# An antibody Fv against the mouse prothrombin kringle domain

The target was a kringle domain from mouse prothrombin, the precursor of the clotting enzyme thrombin. The site consisted mostly of loops, with an acidic stretch beside a group of aromatic residues and a helical segment bearing lysines.

Target sequence: CLTERGRLYQGNLAVTTLGSPCLPWNSLPAKTLSKYQDFDPEVKLVENFCRNPDWDEEGAWCYVAGQPGDFEYCNLNY

Starting antibody: VH: QVQLQESGPGLVKPSETLSLTCTVSGFPVEYIYWHWVRQAPGKGLEWLGVILYSGNTQYNTPFTSRLTISVDTSKNQFSLKLSSVTAADTAVYYCARGIIKKKFHWGQGTLVTVSS VL: EIVLTQSPDFQSVTPKEKVTITCRASQSVERDLHWYQQKPDQSPKLLIKHARTLQSGIPSRFSGSGSGTDFTLTINSLEAEDAATYYCQQTDTIPVTFGQGTKLEIK

Predicted complex (target, then binder):
Amino acid sequence: CLTERGRLYQGNLAVTTLGSPCLPWNSLPAKTLSKYQDFDPEVKLVENFCRNPDWDEEGAWCYVAGQPGDFEYCNLNY
Amino acid sequence: QVQLQESGPGLVKPSETLSLTCTVSGFPVEYIYWHWVRQAPGKGLEWLGVILYSGNTQYNTPFTSRLTISVDTSKNQFSLKLSSVTAADTAVYYCARGIIKKKFHWGQGTLVTVSS
Amino acid sequence: EIVLTQSPDFQSVTPKEKVTITCRASQSVERDLHWYQQKPDQSPKLLIKHARTLQSGIPSRFSGSGSGTDFTLTINSLEAEDAATYYCQQTDTIPVTFGQGTKLEIK
């Protein structure tokens, strides 16, 4: 396991392992946006790129279309 | 891998202060959220409070006058003090790491008995 | 504060039967709802994270469903080792809260 689980990733991958497009971080409902205050502030949430702002053990992720709060993990090997 | 271990006296007298320490390994204590949870014998889980790296705390309402949570970054530890204890404070106390959207990483738990 | 209400509080069950436990949140917690199993004298053990995702190492007979306010933990074909108390937990909003617990016993 990577100790950071993709925390340092700052690339432009914007699609999940399942093929879903990532939603822009700034486009989400107010309730979801309010959770960002509790994320690691060193992780910049840029456009719709996969990020790991909460030190998720499964690695970088993004929000996806679906039910409120739906998210999917990203494959950072690209 | 993050590991958390509670330590402190297993027996505390009524009216005194319960004091516990959680030693964290595998992750710096100065980041994210650190929680205390307890479970009285035969009862459910009760969240006590949290401290952030900034030193800000939020306590469950029944405990606001008696509970103090603090962090010691030099030892990579965070601590709980619960004043004026009674038998109702007898419980297994757990420390935990967690942030919003995330499951907790739990410690092993330590039983504290409040008795004369 | 977000109140989590589990149902039932207690259930006596026969091995190999399907068991369903529910957790209702007083307001939306999105997918930030987790299920734990706890056996006597042990720390809670994570079964299902983010409402529906099976934690690594947990048998596939366990599954979770739901989003928002209504959540379900299902045990398909109960085994004797599944006798335990089950808790839901929300981490959407501080203060973090737990359901009151559901105790399963084997008949």

All structures and binding effects described here came from computer modelling, and none was measured. Residues are numbered sequentially along each chain, without an antibody numbering scheme. Each variant was built on, and compared with, the best design up to that point, called the reference.

## CDR-H3 and the acidic loop

The first variant combined heavy-chain isoleucine 99 to methionine, lysine 101 to serine and lysine 102 to leucine, and the predicted effect on binding was destabilizing. Lys101 had formed salt bridges with target Asp54 and Asp56 and rested against Trp61 and Phe71, while Lys102 had also paired with target Asp56. In a shifted pose, Ser101 touched only target Lys35, and Met99 and Leu102 made packing contacts alone. Removing positive charge from an acidic surface plausibly hurt, although no substitution was isolated.

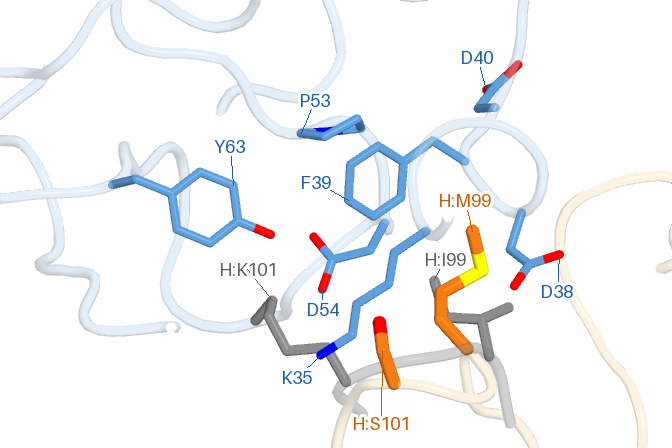
Heavy-chain lysine 101 to serine and isoleucine 99 to methionine near target Lys35, Asp38, Phe39 and Asp54, with old side chains gray, new ones orange and target residues blue. These views use one predicted model apiece and draw its polar contacts as dashes; the discussion ignores those that don't recur across predictions.

A variant with heavy-chain isoleucine 99 to aspartate, heavy-chain lysine 102 to arginine and light-chain arginine 52 to lysine performed worse than the reference in the model. The binder moved, leaving its Asp99 near target Asp54 and Asp56 and its Arg102 near target Lys31 and Lys35. Both placements suggested repulsion between like charges. Light-chain position 52 also lost its salt bridge to target Asp70.

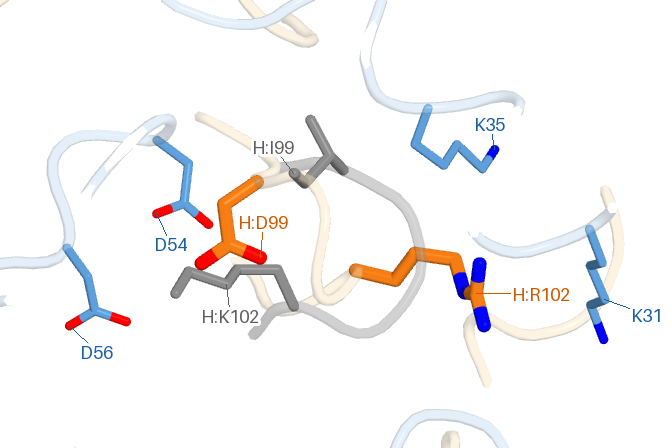
Heavy-chain lysine 102 to arginine and isoleucine 99 to aspartate near target Lys31, Lys35, Asp54 and Asp56, with the old binder laid onto the new pose.

The variant carrying heavy-chain lysine 102 to histidine, heavy-chain histidine 105 to asparagine and light-chain threonine 93 to arginine was predicted to bind about as well as the reference. In an altered pose, His102 hydrogen-bonded to target Asp54, Asn105 preserved the hydrogen bond to target Glu57, and Arg93 approached the similarly charged target Lys31. New contacts may have offset lost salt bridges. These substitutions were not kept.

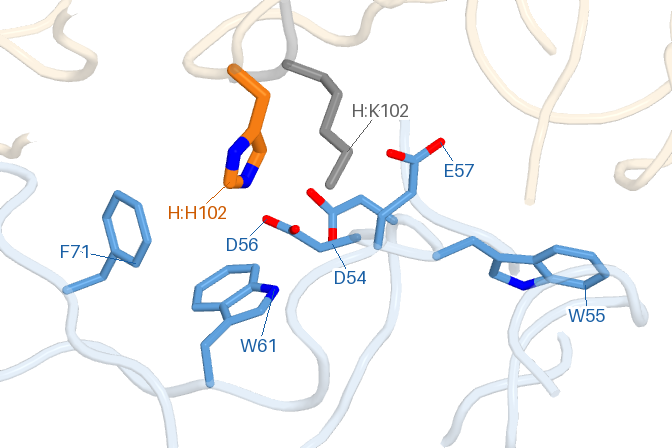
Heavy-chain lysine 102 to histidine near target Asp54, Asp56 and Phe71.

## Around target Asp38, Asp54 and Asp70

After heavy-chain tyrosine 33 to arginine, the antibody was expected to bind more loosely. The tyrosine had packed against target Asp38 and hydrogen-bonded to it. Arginine might seem a natural partner for aspartate, but the variant could not be placed reliably, so its contacts offered no explanation.

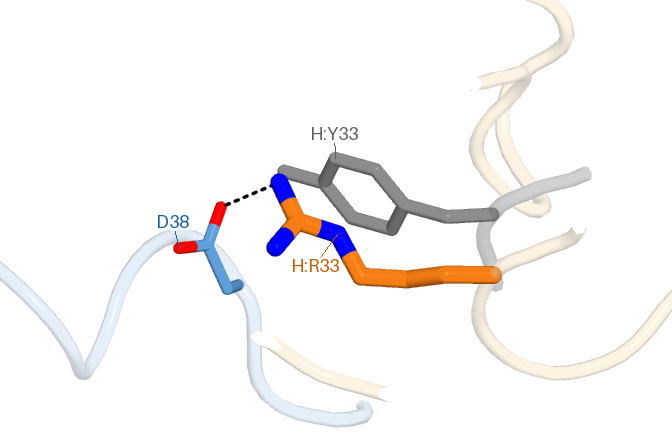
Heavy-chain tyrosine 33 to arginine beside target Asp38.

Next came heavy-chain isoleucine 99 to histidine, which left predicted binding about the same and was not retained. Isoleucine had simply touched target Asp54, whereas histidine added hydrogen bonds to the backbone of Asp54 and Trp55. Meanwhile heavy-chain Lys101 lost its salt bridge to target Asp54, perhaps cancelling the gain.

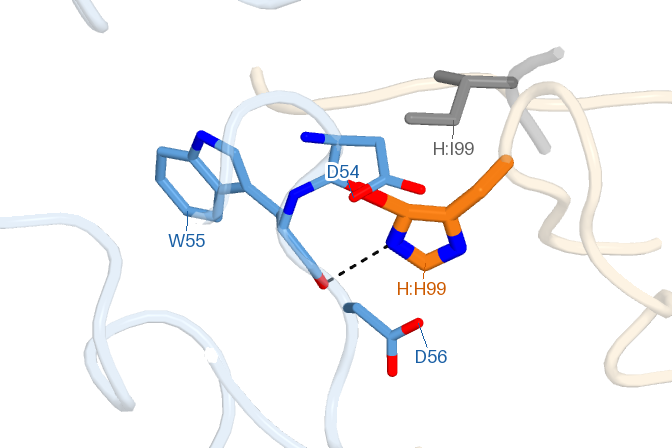
Heavy-chain isoleucine 99 to histidine beside target Asp54, Trp55 and Asp56.

For light-chain arginine 52 to lysine alone, the computed verdict was slightly destabilizing for binding. Arginine had paired with target Asp70, but lysine found no lasting partner and the pose shifted. Because the charge was unchanged, arginine's longer reach or broader charged end probably mattered.

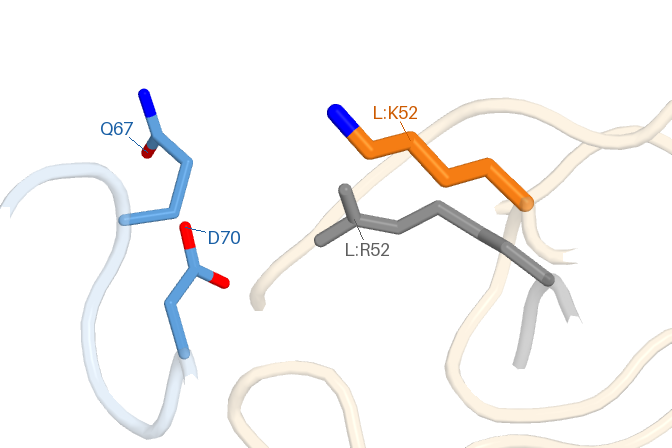
Light-chain arginine 52 to lysine near target Gln67 and Asp70.

The heavy-chain lysine 101 to arginine variant was predicted to outperform the reference, and it became the new reference. The contacts at that position did not explain why: Arg101 gave up lysine's acidic and aromatic partners and lay against target Lys35. The benefit may have come from the accompanying change of pose, in which heavy-chain Arg97 hydrogen-bonded to the backbone of target Trp55 and heavy-chain Tyr33 reached target Asp54.

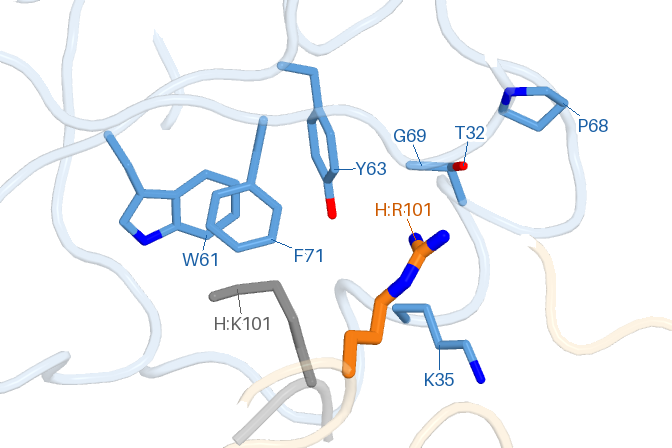
Heavy-chain lysine 101 to arginine near target Lys35, Trp61, Tyr63 and Phe71.

## CDR-L1 and the heavy-chain loops

The light-chain glutamate 30 to phenylalanine variant was predicted to bind far worse. Glu30 had rested against target Lys31 and Pro68 and formed a salt bridge with the lysine. Phenylalanine could not supply that charge, but with no trustworthy pose the size of the loss remained unexplained.

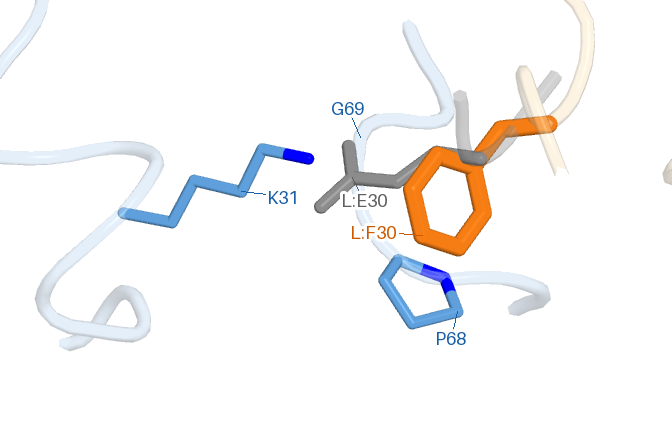
Light-chain glutamate 30 to phenylalanine near target Lys31, Pro68 and Gly69.

After heavy-chain tyrosine 53 to phenylalanine, isoleucine 99 to proline and isoleucine 100 to leucine, the antibody was expected to bind more tightly, and all three were carried forward. Tyr53 had contacted target Asp40 and Pro41, hydrogen-bonding to the former. Without the hydroxyl, Phe53 lost that bond but extended its packing to target Phe39 and Trp55. Pro99 stayed against target Asp54, and Leu100 met target Asp38. Broader aromatic packing and a loop stiffened by proline were both plausible contributors, but their effects could not be separated.

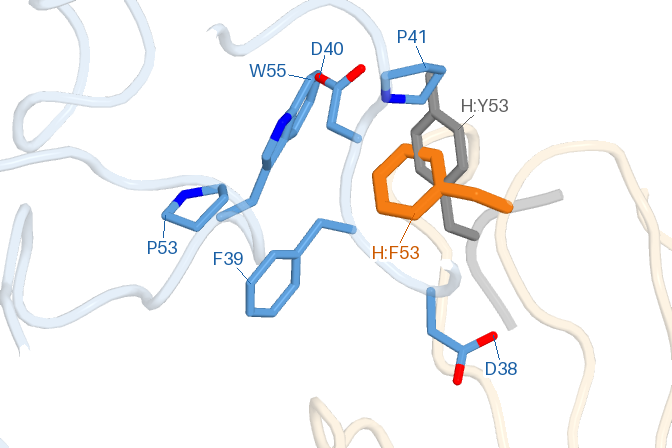
Heavy-chain tyrosine 53 to phenylalanine among target Phe39, Asp40, Pro41 and Trp55.

Light-chain glutamate 30 to phenylalanine was then tried on this reference, where it worsened predicted binding. The ring lay against target Lys31, Pro68 and Gly69, at the expense of the salt bridge to Lys31. Heavy-chain contacts with target Arg7 and Trp55 also disappeared, so the cost may have extended beyond the substituted position.

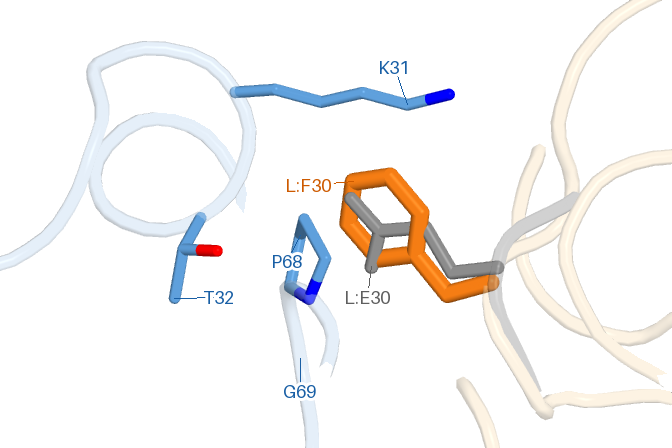
Light-chain glutamate 30 to phenylalanine beside target Lys31, Thr32, Pro68 and Gly69.

Heavy-chain arginine 97 to tyrosine was computed to be destabilizing for binding. Arginine had hydrogen-bonded to the backbone of target Asp54 and Trp55, while tyrosine reached only Trp55. A flexible side chain with several hydrogen-bond donors probably suited this backbone better. Heavy-chain Tyr31 also lost its hold on target Glu4 and Arg7.

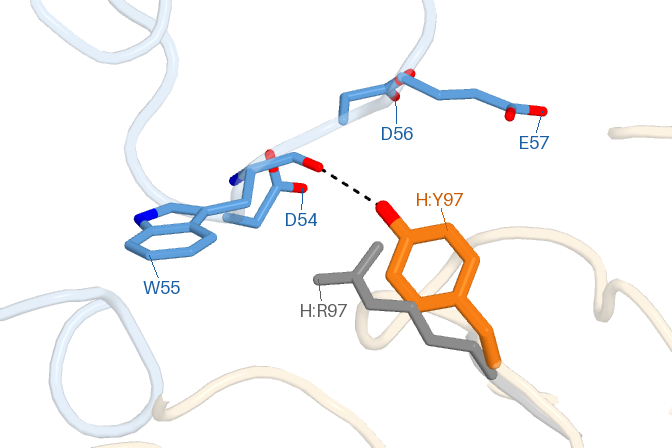
Heavy-chain arginine 97 to tyrosine near target Asp54, Trp55 and Glu57.

A variant combining heavy-chain glutamine 58 to tyrosine with light-chain glutamate 30 to phenylalanine and aspartate 32 to tyrosine fell below the reference in the model. Position 58 made no stable contact before or after. Phe30 exchanged the salt bridge for packing on target Leu33 and Pro68, while Tyr32 engaged target Gly69 and Phe71 where aspartate had lacked a partner. Heavy-chain contacts with target Glu4, Phe39 and Asp54 were lost, and these losses may have helped outweigh the new packing.

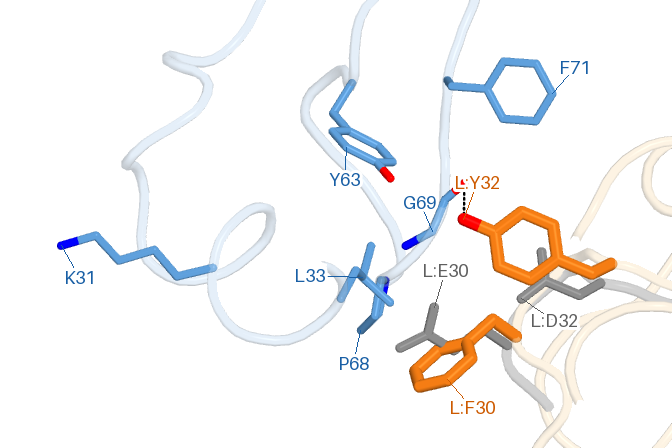
Light-chain glutamate 30 to phenylalanine and aspartate 32 to tyrosine near target Lys31, Leu33, Pro68, Gly69 and Phe71.

The variant with heavy-chain lysine 103 to glutamate, light-chain glutamate 30 to phenylalanine and light-chain isoleucine 94 to tyrosine was predicted to bind better and became the reference. The local contacts hardly explained this. Glu103 lost lysine's salt bridge to target Glu57 and sat near the like charge of target Glu58, Tyr94 only grazed target Asp38, and Phe30 covered target Lys31, Pro68 and Gly69, as it had when tried alone.

Elsewhere, however, heavy-chain Arg101 gained salt bridges with target Asp54 and Asp56 and packed against Trp61 and Phe71. Carboxylates beside aromatic rings make a good setting for a positive side chain, so this rearrangement may have produced the gain. No single substitution could be credited.

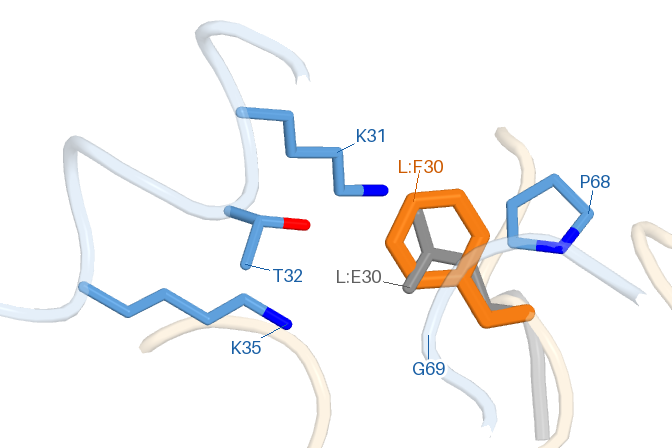
Light-chain glutamate 30 to phenylalanine near target Lys31, Lys35, Pro68 and Gly69.

## Around target Trp61 and Phe71

After heavy-chain arginine 101 to tyrosine, the antibody was expected to bind much as before, and arginine was retained. Tyrosine left the acidic and aromatic pocket and touched target Lys35. New contacts from heavy-chain Phe27 and Arg97 to the acidic loop may have compensated. Arg101's salt bridges therefore seemed replaceable, which was reason for caution in attributing the previous gain to them.

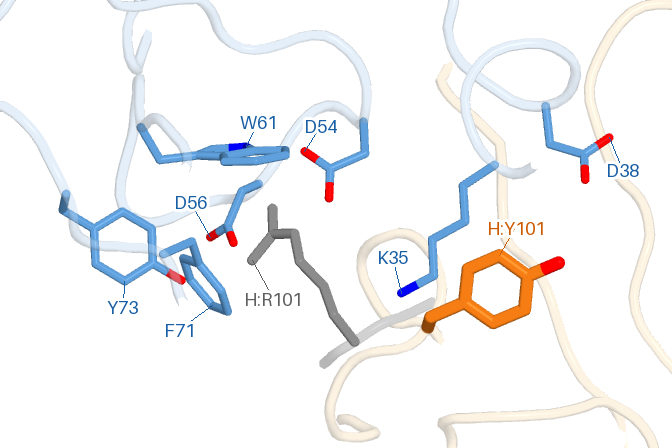
Heavy-chain arginine 101 to tyrosine near target Lys35, Asp54, Asp56, Trp61 and Phe71.

Then came light-chain aspartate 32 to tyrosine on its own, which slightly improved predicted binding and was carried forward. In this reference, Asp32 had formed a salt bridge with target Lys35. Tyrosine instead packed against target Gly69 and Phe71 and hydrogen-bonded to the Gly69 backbone. With other contacts unchanged, a ring with a polar tip appeared to be worth a little more here than the charge pair.

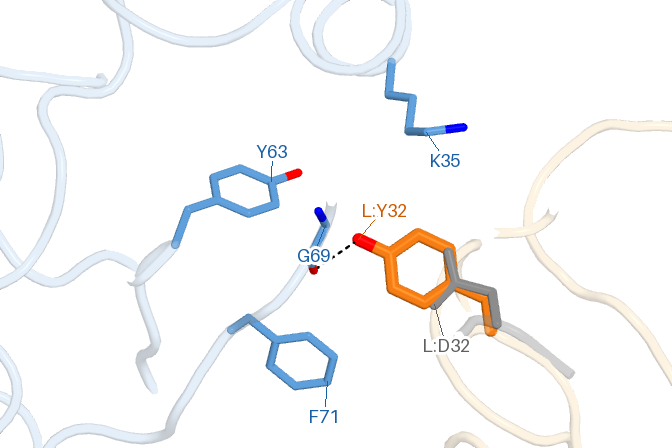
Light-chain aspartate 32 to tyrosine near target Lys35, Gly69 and Phe71.

## The helical segment and the Trp55 backbone

Light-chain phenylalanine 30 to glutamate was computed to be neutral for binding, so phenylalanine stayed. Glutamate restored the salt bridge to target Lys31 and gave up contact with Gly69. Its earlier advantage had vanished, suggesting that the preference at this position depended on the surrounding sequence.

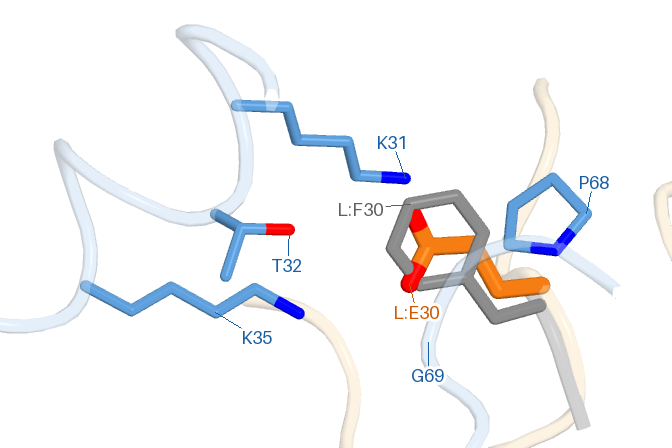
Light-chain phenylalanine 30 to glutamate near target Lys31, Pro68 and Gly69.

The light-chain valine 29 to tryptophan variant performed worse than the reference in the prediction. Valine had only brushed target Lys31, whereas tryptophan reached target Tyr36. Heavy-chain contacts rearranged, with losses at target Glu4, Pro41 and Glu57. The bulky ring may have disturbed its own loop or the seating of the antibody.

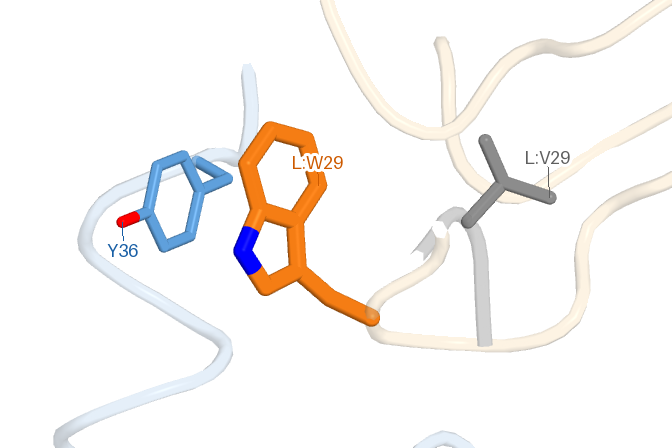
Light-chain valine 29 to tryptophan beside target Tyr36, with the old binder laid onto the new pose.

The heavy-chain arginine 97 to leucine variant was predicted to bind worse. Arginine had hydrogen-bonded to the backbone of target Trp55, which leucine's side chain could not do, and leucine scarcely reached target Glu57. Since tyrosine had kept that bond and still fared worse, arginine's charge or reach probably contributed as well.

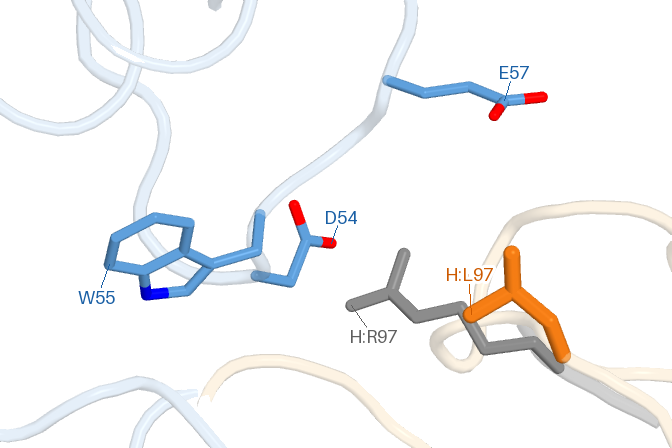
Heavy-chain arginine 97 to leucine near target Asp54, Trp55 and Glu57.

## The whole interface

The best design was the reference obtained with light-chain aspartate 32 to tyrosine, and it was predicted to bind far better than the starting antibody, with a confidently modelled interface. It differed from the start by heavy-chain Phe53, Pro99, Leu100, Arg101 and Glu103 and light-chain Phe30, Tyr32 and Tyr94.

Final antibody: VH: QVQLQESGPGLVKPSETLSLTCTVSGFPVEYIYWHWVRQAPGKGLEWLGVILFSGNTQYNTPFTSRLTISVDTSKNQFSLKLSSVTAADTAVYYCARGPLRKEFHWGQGTLVTVSS VL: EIVLTQSPDFQSVTPKEKVTITCRASQSVFRYLHWYQQKPDQSPKLLIKHARTLQSGIPSRFSGSGSGTDFTLTINSLEAEDAATYYCQQTDTYPVTFGQGTKLEIK

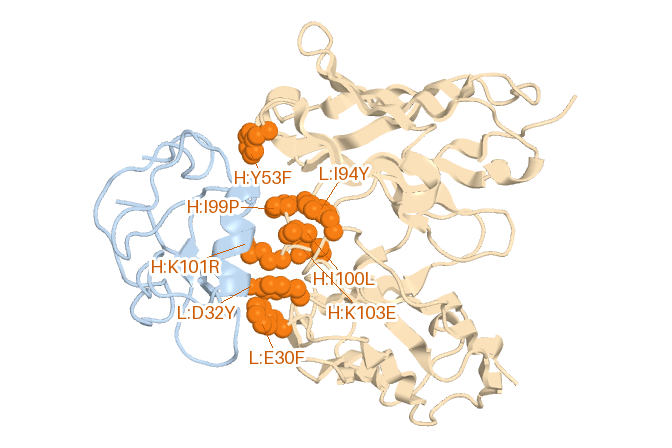
The final complex, with the target pale blue, the binder pale orange and side chains that differ from the start shown as orange spheres.

The predictions favored positive CDR-H3 side chains facing the target's acidic loop from Asp54 to Glu58. Heavy-chain Arg97 held the loop's backbone and was preferred to tyrosine or leucine, while Arg101 and Lys102 supplied salt bridges. Arginine beat lysine at position 101, although tyrosine later matched it. Positive charge was not needed everywhere, as heavy-chain Glu103 showed.

Around this center, the predictions favored aromatic side chains: heavy-chain Tyr33 by target Asp38, light-chain Tyr32 against target Gly69 and Phe71, and, as part of a combination, heavy-chain Phe53 against target Phe39, Pro41 and Trp55. Light-chain Asp92 complemented target Lys31 and Lys35 but was never varied. Light-chain position 30 accepted phenylalanine only alongside certain other substitutions, making glutamate the more dependable choice.

The predictions argued against arginine at heavy-chain position 33, tryptophan at light-chain position 29, and combinations that stripped the charge from heavy-chain positions 101 and 102 or placed an aspartate at position 99 against the target's acidic loop.